The starting design is an antibody Fv modelled against a DUF960 domain-containing protein from Bacillota. Every structure and binding effect here is a computed prediction, not an experimental finding.

Target: MFREMMTMFTGDKYCTPGIRSRIPVYLQNILWYMIETMVVPHKDDLQVFQLEGVYEAGKWKQKIVHSQAQSDYSQSYAICTKSIFTCKIFVIDDRTHCTMLLAEEY

Starting design: VH: QVQLVQSGAEVKKPGSSVKVSCKASGGIFSKYTFSWVRQAPGQGLEWMGGISPLLDTINYAQKFQGRVTITADESTSTAYMELSSLRSEDTAVYYCARHYLVSPEKQFWGQGTLVTVSS VL: DIVMTQSPDSLAVSLGERATINCKSSQSLLNIFLGKNYLAWYQQKPGQPPKLLIYWASKRVSGVPDRFSGSGSGTDFTLTISSLQAEDVAVYYCQQYTIDSSTFGQGTKVEIK

Predicted starting complex, target first:
């Protein structure tokens, strides 16, 4: 018998006005991809992303730190980009759909 | 297994301060919100304030602003509440509570700490 | 701070009858982005810490009997005990738990008539 529970974050995806206005679509897509490809025993219903600049090899890059609360899971990427975004982002699956929002909109 | 253990009962004089500790086990300390709630004998619940490392916030109820200080020490998984300028009406049981931001049903309460303020 | 007002302050109900407790907040508790109301209901018996019954206004905690239900949205909320049992004698509190503060109502004592 396969698992009775479905993989989290497979339902309809929404984003808030704060995300639409402050986070470019390519970056939103990266965050969704990081959730889709994470390998953990259990995906938590809250995924946390810390976006910040990092100075590396003489230039600023966009750092993204992905974590979840109920494990010590943490993955980070630094990407070359023309713009740096600094914020904390939540992605929440409430069992009916998924919502990407700024932490301040929670 | 007990997840939140508070410091023991205290007897204090008016004008002094009390600092109550709340040691948490289970989970990653910085991923939870900790609240302090008190209850005077025969009275209702009164939220004093809380700390959320996840949100990087500390908030106080307006009534206690200026007299209460809430802190946390991640290295010892302990939250603290200090109440200064104690009065007899501060006699109460002080509770700490821990909850997960998006799943409030995953909350735990400490056993409570009786603070008695008397001359 | 958001003010939470419960009514009534006390309530006497016959065994098996419906108990209804109201809670009003001084401002809306609805997060329009998530569609959730930051409203909880607690039960407290003497000598014990409070026990969470209902969160997000209407979501029952696992293990809480289905005779407990929460309803309402925005500023007006209700806890209903559809058939009062002896073990339901307690004080009940509503709580708002928005991101920047929390407030309890003054409590409602429920007794058997």
């Amino acid at each position: 018998m396969f698992r009775e529970m479905m993989t989290m974050f497979t339902g309809d995806k929404y984003c808030t006005p704060g995300i639409r206005s402050r986070i470019p679509v390519y970056l939103q897509n990266i965050l969704w991809y990081m959730i889709e490809t994470m390998v953990v025993p259990h995906k938590d219903d809250l995924q946390v992303f810390q976006l910040e600049g990092v100075y590396e090899a003489g230039k600023w890059k966009q750092k993204i730190v992905h974590s979840q609360a109920q494990s010590d899971y943490s993955q980070s990427y630094a990407i070359c980009t023309k713009s740096i975004f600094t914020c904390k982002i939540f992605v929440i699956d409430d069992r009916t759909h998924c919502t990407m929002l700024l932490a301040e909109e929670y | 297994q007990v997840q939140l253990v508070q410091s023991g009962a205290e007897v204090k004089k008016p004008g002094s301060s009390v600092k109550v500790s709340c040691k948490a086990s289970g989970g990653i300390f910085s991923k939870y919100t900790f609240s302090w709630v008190r209850q005077a004998p025969g009275q209702g619940l009164e939220w004093m304030g809380g700390i959320s490392p996840l949100l990087d916030t500390i908030n106080y109820a307006q009534k206690f602003q200026g007299r209460v200080t809430i802190t946390a020490d991640e290295s010892t998984s302990t939250a603290y509440m200090e109440l200064s300028s104690l009065r007899s009406e501060d006699t109460a049981v002080y509770y700490c509570a821990r909850h997960y931001l998006v799943s409030p049903e995953k909350q735990f309460w400490g056993q409570g700490t009786l603070v008695t303020v008397s001359s | 701070d958001i003010v939470m007002t419960q009514s009534p302050d006390s309530l006497a109900v016959s065994l098996g009858e419906r108990a209804t407790i109201n809670c009003k907040s001084s401002q809306s508790l609805l997060n329009i982005f998530l569609g959730k109301n930051y409203l909880a209901w607690y039960q407290q018996k003497p000598g014990q810490p409070p026990k969470l019954l209902i969160y997000w206004a209407s979501k029952r905690v696992s293990g809480v009997p289905d005779r407990f239900s929460g309803s309402g949205s925005g500023t007006d909320f209700t806890l209903t005990i559809s058939s009062l049992q002896a073990e339901d004698v307690a004080v009940y509190y509503c709580q708002q738990y928005t991101i920047d503060s929390s407030t309890f109502g003054q409590g409602t004592k429920v007794e058997i008539k």

Numbering runs sequentially along each chain. HC and LC mark the antibody's heavy and light chains; unmarked residues belong to the target.

The target's last residue, Tyr106, sits among HC Leu101, HC Val102, LC Leu34, LC Tyr38 and LC Ile99. HC Leu54 and HC Leu55 cover Phe90, while HC Ile28, HC Lys31 and HC Tyr100 meet the stretch from Gln68 to Asp72. LC Phe33 rests on Thr16 and Pro17, and LC Lys36 forms a salt bridge with Asp94. This design is the first lead.

## Design 1

Problem: HC Leu55, in CDR-H2, lies against Phe90. Is HC p.Leu55Lys predicted to be better, worse or tied?

Solution: Tied. Lysine still touches Phe90, probably because its hydrocarbon stem can stand in for leucine. HC Asp56 gains a salt bridge with Lys88, while HC Leu54 leaves Val48 and LC Phe33 leaves Glu105. The starting design stays.

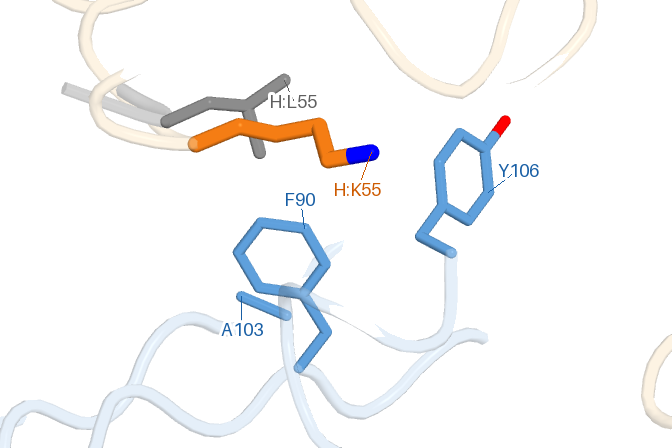
HC p.Leu55Lys near Phe90, Ala103 and Tyr106, with the old side chain gray, the new one orange and target residues blue. Each close-up shows one of several predicted models, with close polar atoms joined by dashes; a bond that most other predictions lack is treated as absent in the text.

## Design 2

Problem: HC Leu55 touches Phe90, and LC Asn31, in CDR-L1, hydrogen-bonds to the Glu105 backbone. How does HC p.Leu55Met/LC p.Asn31Ile affect predicted binding strength?

Solution: It falls sharply, and no reliable pose emerges. Isoleucine cannot make asparagine's side-chain hydrogen bond, a plausible cause, though neither replacement is tested alone.

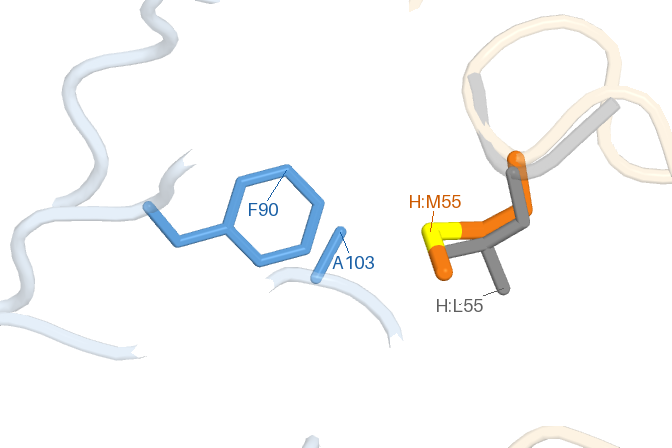
HC p.Leu55Met beside Phe90 and Ala103.

## Design 3

Problem: HC Val102, in CDR-H3, contacts Leu46, Ile92 and Tyr106; LC Phe33 contacts Thr16, Pro17 and Glu105. Is HC p.Val102Phe/LC p.Phe33His a predicted improvement or regression?

Solution: A large regression, leaving the placement uncertain. Phenylalanine may crowd the space valine fills, or polar histidine may suit Pro17 poorly.

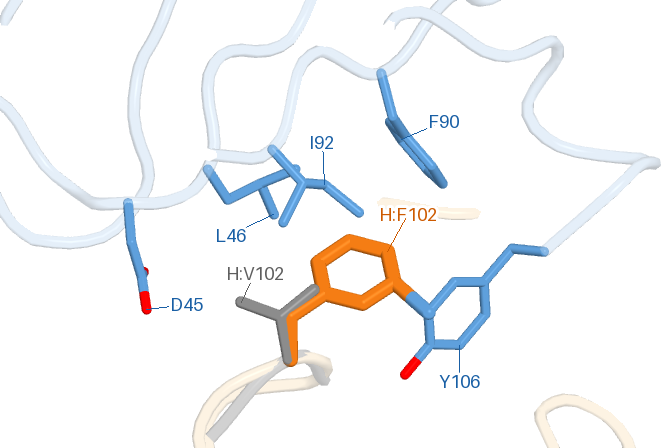
HC p.Val102Phe among Asp45, Leu46, Phe90, Ile92 and Tyr106.

## Design 4

Problem: LC Ile99, in CDR-L3, leans on Tyr106. Is LC p.Ile99Pro expected to be better, worse or tied?

Solution: Better, and it becomes the current lead. Proline keeps the Tyr106 contact and may stiffen the loop. The HC Asp56 salt bridge to Lys88 appears and HC Leu54 leaves Val48, but both also happen in the tied Design 1, so they hardly explain the gain.

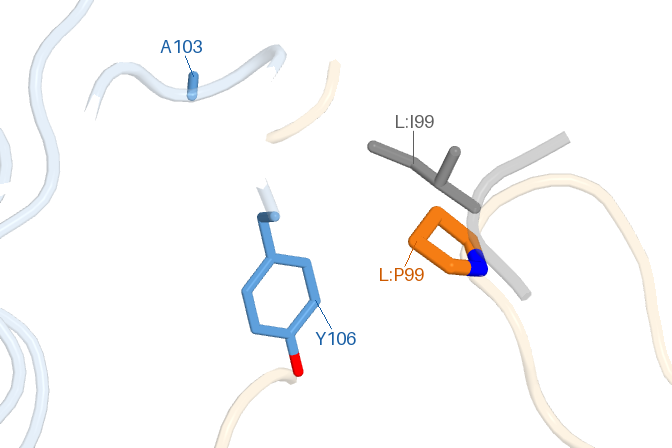
LC p.Ile99Pro beside Ala103 and Tyr106.

## Design 5

Problem: HC Leu101 touches Phe90 and Tyr106, with a backbone hydrogen bond to the latter; LC Pro99 also touches Tyr106. What does HC p.Leu101Tyr/LC p.Pro99Tyr do to modelled binding strength?

Solution: It drops steeply, and the complex cannot be placed with confidence. The added rings may overfill the space around Tyr106.

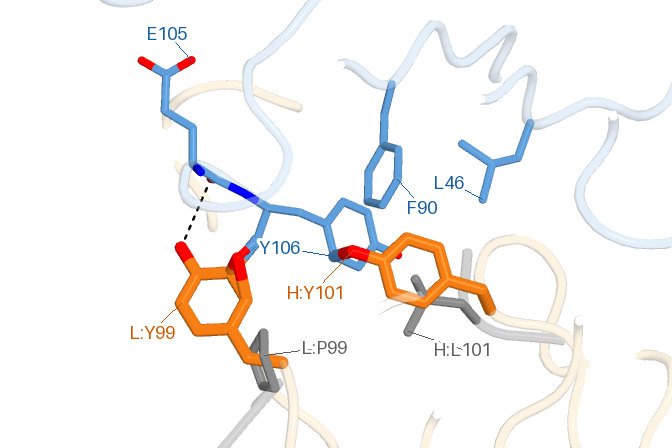
HC p.Leu101Tyr/LC p.Pro99Tyr with Leu46, Phe90, Glu105 and Tyr106.

## Design 6

Problem: HC Leu55 covers Phe90, and LC Phe33 covers Thr16, Pro17 and Glu105. Is HC p.Leu55Tyr/LC p.Phe33Leu predicted to improve on the current lead or regress?

Solution: Neither; it is on par, so the lead stands. Both new residues keep the old contacts, and HC Tyr55 also reaches Ala103, hydrogen-bonding to its backbone. Losses may offset this: LC Leu34 leaves Ile92 and Thr99, and LC Lys36 packs less against Asp94.

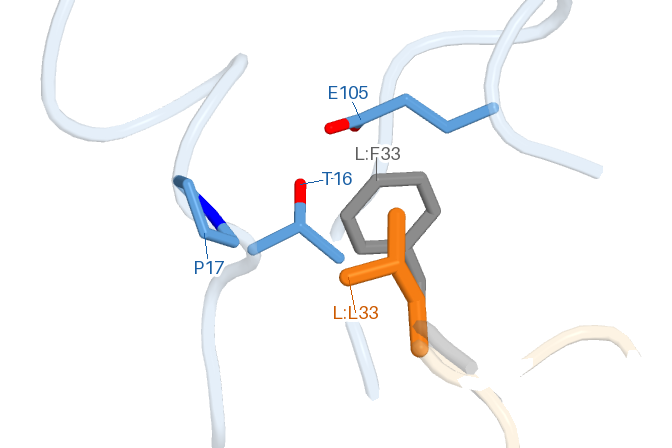
LC p.Phe33Leu against Thr16, Pro17 and Glu105.

## Design 7

Problem: LC Phe33 spans Thr16, Pro17 and Glu105. Does LC p.Phe33Ser rate as better, worse or tied in the prediction?

Solution: Worse. Serine reaches only Thr16. Since leucine keeps the whole patch covered in Design 6, nonpolar bulk seems to matter more than aromaticity.

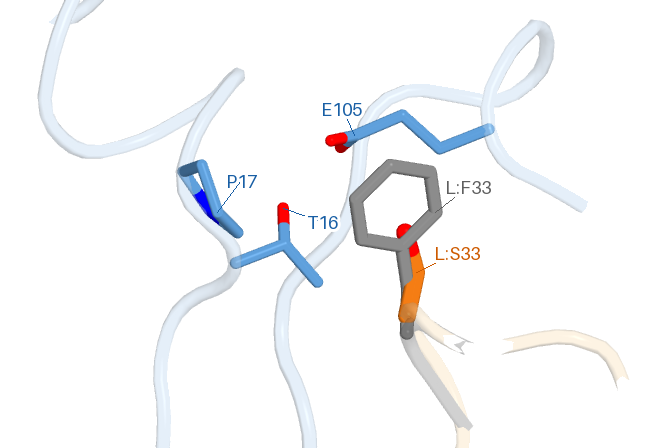
LC p.Phe33Ser near Thr16, Pro17 and Glu105.

## Design 8

Problem: LC Tyr38, in CDR-L1, rests against Tyr106. What is the impact of LC p.Tyr38Asn on predicted binding strength?

Solution: It decreases greatly. Asparagine makes no lasting target contact, and LC Asn31 loses its bond to Glu105, although HC Lys31 gains one to the Ser71 backbone. The short polar side chain probably leaves one side of Tyr106 unsupported.

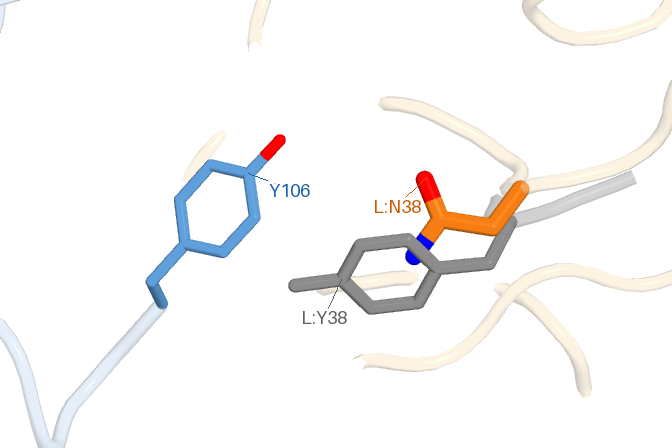
LC p.Tyr38Asn beside Tyr106.

## Design 9

Problem: HC Leu101 bridges Phe90 and Tyr106. For computed binding, is HC p.Leu101Tyr alone an improvement or a regression?

Solution: A regression. Tyrosine keeps its packing and backbone bond with Tyr106 but trades Phe90 for Leu46, suggesting a poorer fit. The HC Asp56 salt bridge disappears, as does a bond from HC Tyr100 to the Leu46 backbone. The steeper fall in Design 5 implies that LC p.Pro99Tyr adds harm there.

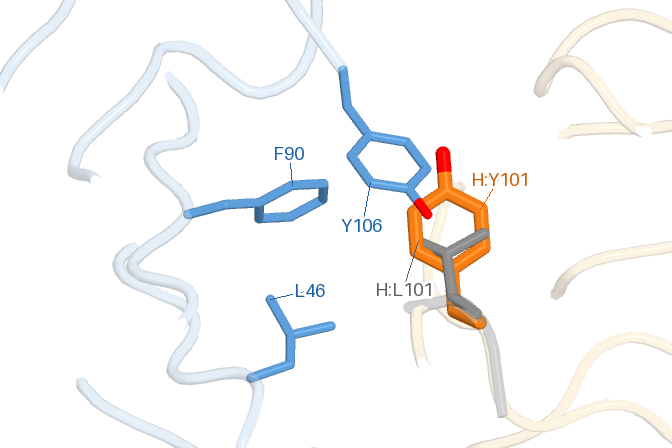
HC p.Leu101Tyr among Leu46, Phe90 and Tyr106.

## Design 10

Problem: HC Leu55 contacts Phe90; HC Tyr100, in CDR-H3, lies on Ala69 and Gln70 and hydrogen-bonds to the Leu46 backbone. Is HC p.Leu55Ile/p.Tyr100Met predicted to be better, worse or tied?

Solution: Far worse, with no dependable pose. HC position 55 tolerates other replacements, so suspicion falls on losing the tyrosine's ring and hydroxyl, though branched isoleucine may contribute.

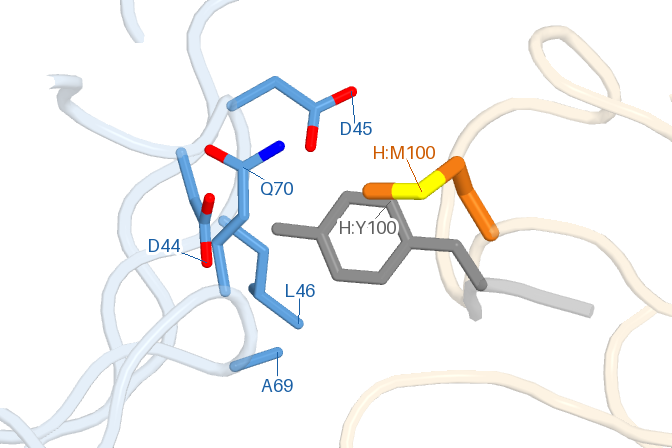
HC p.Tyr100Met with Asp44, Asp45, Leu46, Ala69 and Gln70.

## Design 11

Problem: HC Lys106, in CDR-H3, only grazes Gln70, while LC Tyr38 supports the target's Tyr106. How does expected binding strength respond to HC p.Lys106Gln/LC p.Tyr38Trp?

Solution: It decreases sharply. Glutamine hydrogen-bonds to Gln70 and tryptophan still meets Tyr106, but LC Leu34 loses Leu101. The larger ring may disturb CDR-L1, although these modest contact changes do not account for so large a drop.

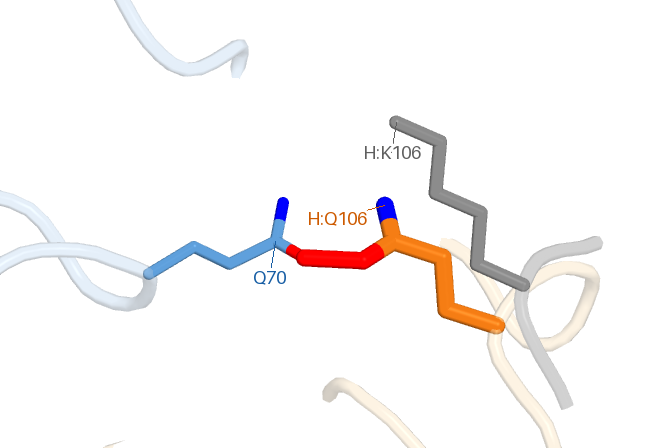
HC p.Lys106Gln beside Gln70.

## Design 12

Problem: Neither HC Glu105, in CDR-H3, nor LC Gly35, in CDR-L1, steadily touches the target. Is HC p.Glu105Gly/LC p.Gly35Arg a predicted improvement or regression?

Solution: An improvement, and the pair joins LC Pro99 in the current lead. Arginine hydrogen-bonds to His97, while glycine makes no steady contact. HC Leu54 gains Ala69, and HC Leu101 gains Leu46. Arginine's reach could help, as could removing a negative charge near an acidic surface; their shares cannot be separated.

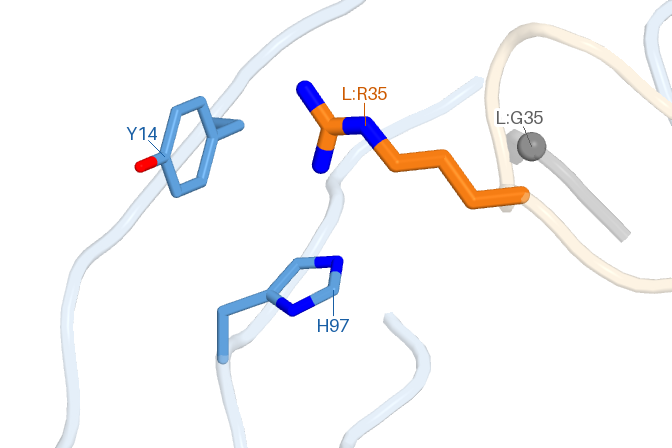
LC p.Gly35Arg near Tyr14 and His97.

## Design 13

Problem: HC Tyr100 now rests on Ala69 and Gln70, and LC Pro99 on Tyr106. Is HC p.Tyr100Gly/LC p.Pro99Ser modelled as better, worse or tied?

Solution: Far worse, and no convincing complex forms. Both replacements remove packing surface and probably loosen their loops, so either could be responsible.

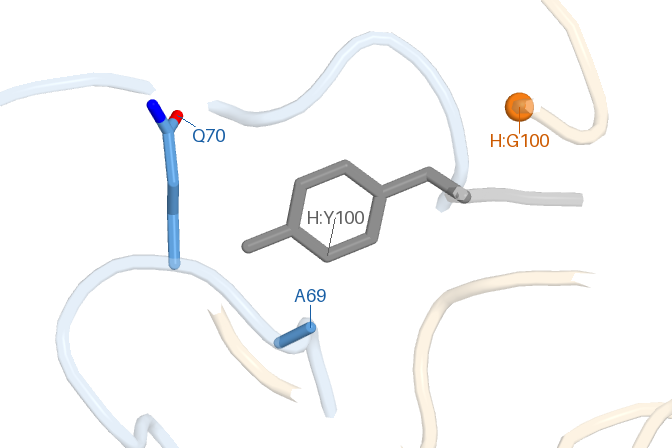
HC p.Tyr100Gly beside Ala69 and Gln70.

## Design 14

Problem: HC Val102 nestles among Leu46, Ile92 and Tyr106. What effect does HC p.Val102His have on predicted binding strength?

Solution: It increases greatly, making this the current lead. Histidine keeps valine's contacts and adds a hydrogen bond to Tyr106, so a compact polar ring appears to suit the site. The gain comes despite losing the LC Arg35 bond to His97 and the packing of LC Lys36 on Asp94 and LC Trp56 on Tyr106.

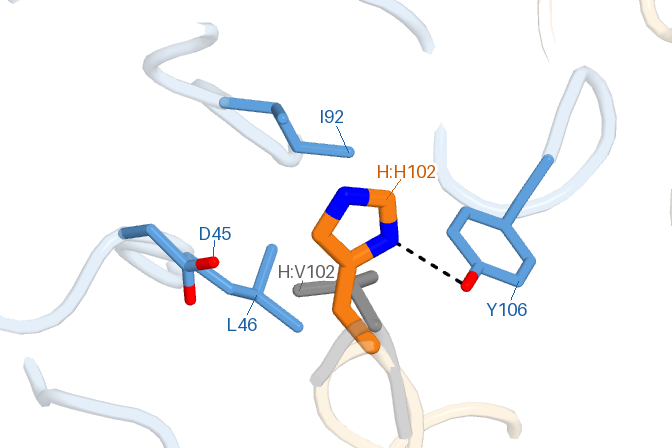
HC p.Val102His among Asp45, Leu46, Ile92 and Tyr106.

## Design 15

Problem: HC His102 contacts Leu46, Ile92 and Tyr106, hydrogen-bonding to the last. Is HC p.His102Leu expected to improve on the current lead or regress?

Solution: It regresses severely. Leucine keeps the packing and adds Asp45, but cannot supply the hydrogen bond, the likeliest cause. HC Ser103 also loses its bond to Gln70, LC Leu34 leaves Thr99, and the LC Lys36 salt bridge breaks. New bonds from HC Pro53 to Lys88, HC Tyr100 to Asp45 and LC Tyr38 to the Tyr106 backbone do not compensate.

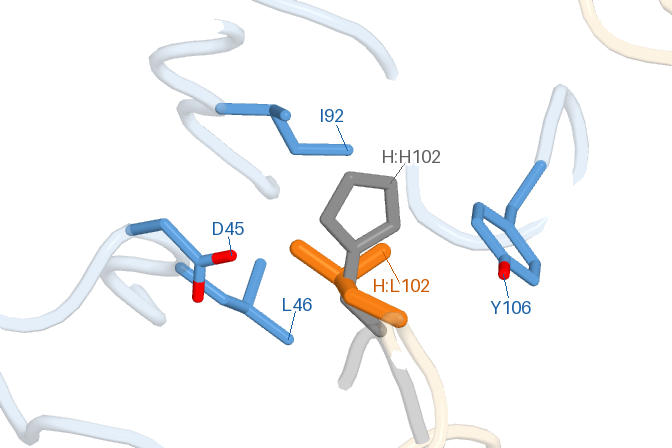
HC p.His102Leu among Asp45, Leu46, Ile92 and Tyr106.

## What the target wants

The best overall is Design 14, carrying HC p.Val102His/p.Glu105Gly and LC p.Gly35Arg/p.Ile99Pro. It is predicted to bind far better than the start, with a confidently modelled interface.

Final design: VH: QVQLVQSGAEVKKPGSSVKVSCKASGGIFSKYTFSWVRQAPGQGLEWMGGISPLLDTINYAQKFQGRVTITADESTSTAYMELSSLRSEDTAVYYCARHYLHSPGKQFWGQGTLVTVSS VL: DIVMTQSPDSLAVSLGERATINCKSSQSLLNIFLRKNYLAWYQQKPGQPPKLLIYWASKRVSGVPDRFSGSGSGTDFTLTISSLQAEDVAVYYCQQYTPDSSTFGQGTKVEIK

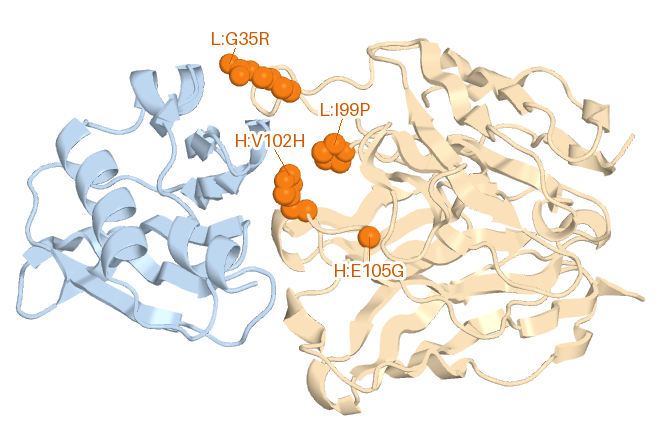
The final complex, with the target pale blue, the binder pale orange and side chains that differ from the start as orange spheres.

The predictions favor a close-fitting enclosure for Tyr106: histidine at HC 102 to pack and hydrogen-bond, leucine at HC 101 to bridge to Phe90, tyrosine at LC 38 and proline at LC 99. Around it, they favor a sizeable nonpolar residue at LC 33 over Pro17, and HC Gly105 together with LC Arg35. HC Tyr100 and LC Asn31 seem worth keeping, though both are changed only in pairs. LC Leu34 on the target's nonpolar strand surface and the salt bridges to Lys88 and Asp94 round out the interface but are not directly tested. HC 55 is more permissive, accepting lysine or, in a pair, tyrosine.

The predictions argue against extra bulk at HC 101, small polar residues at LC 33 or LC 38, and purely nonpolar side chains at HC 102.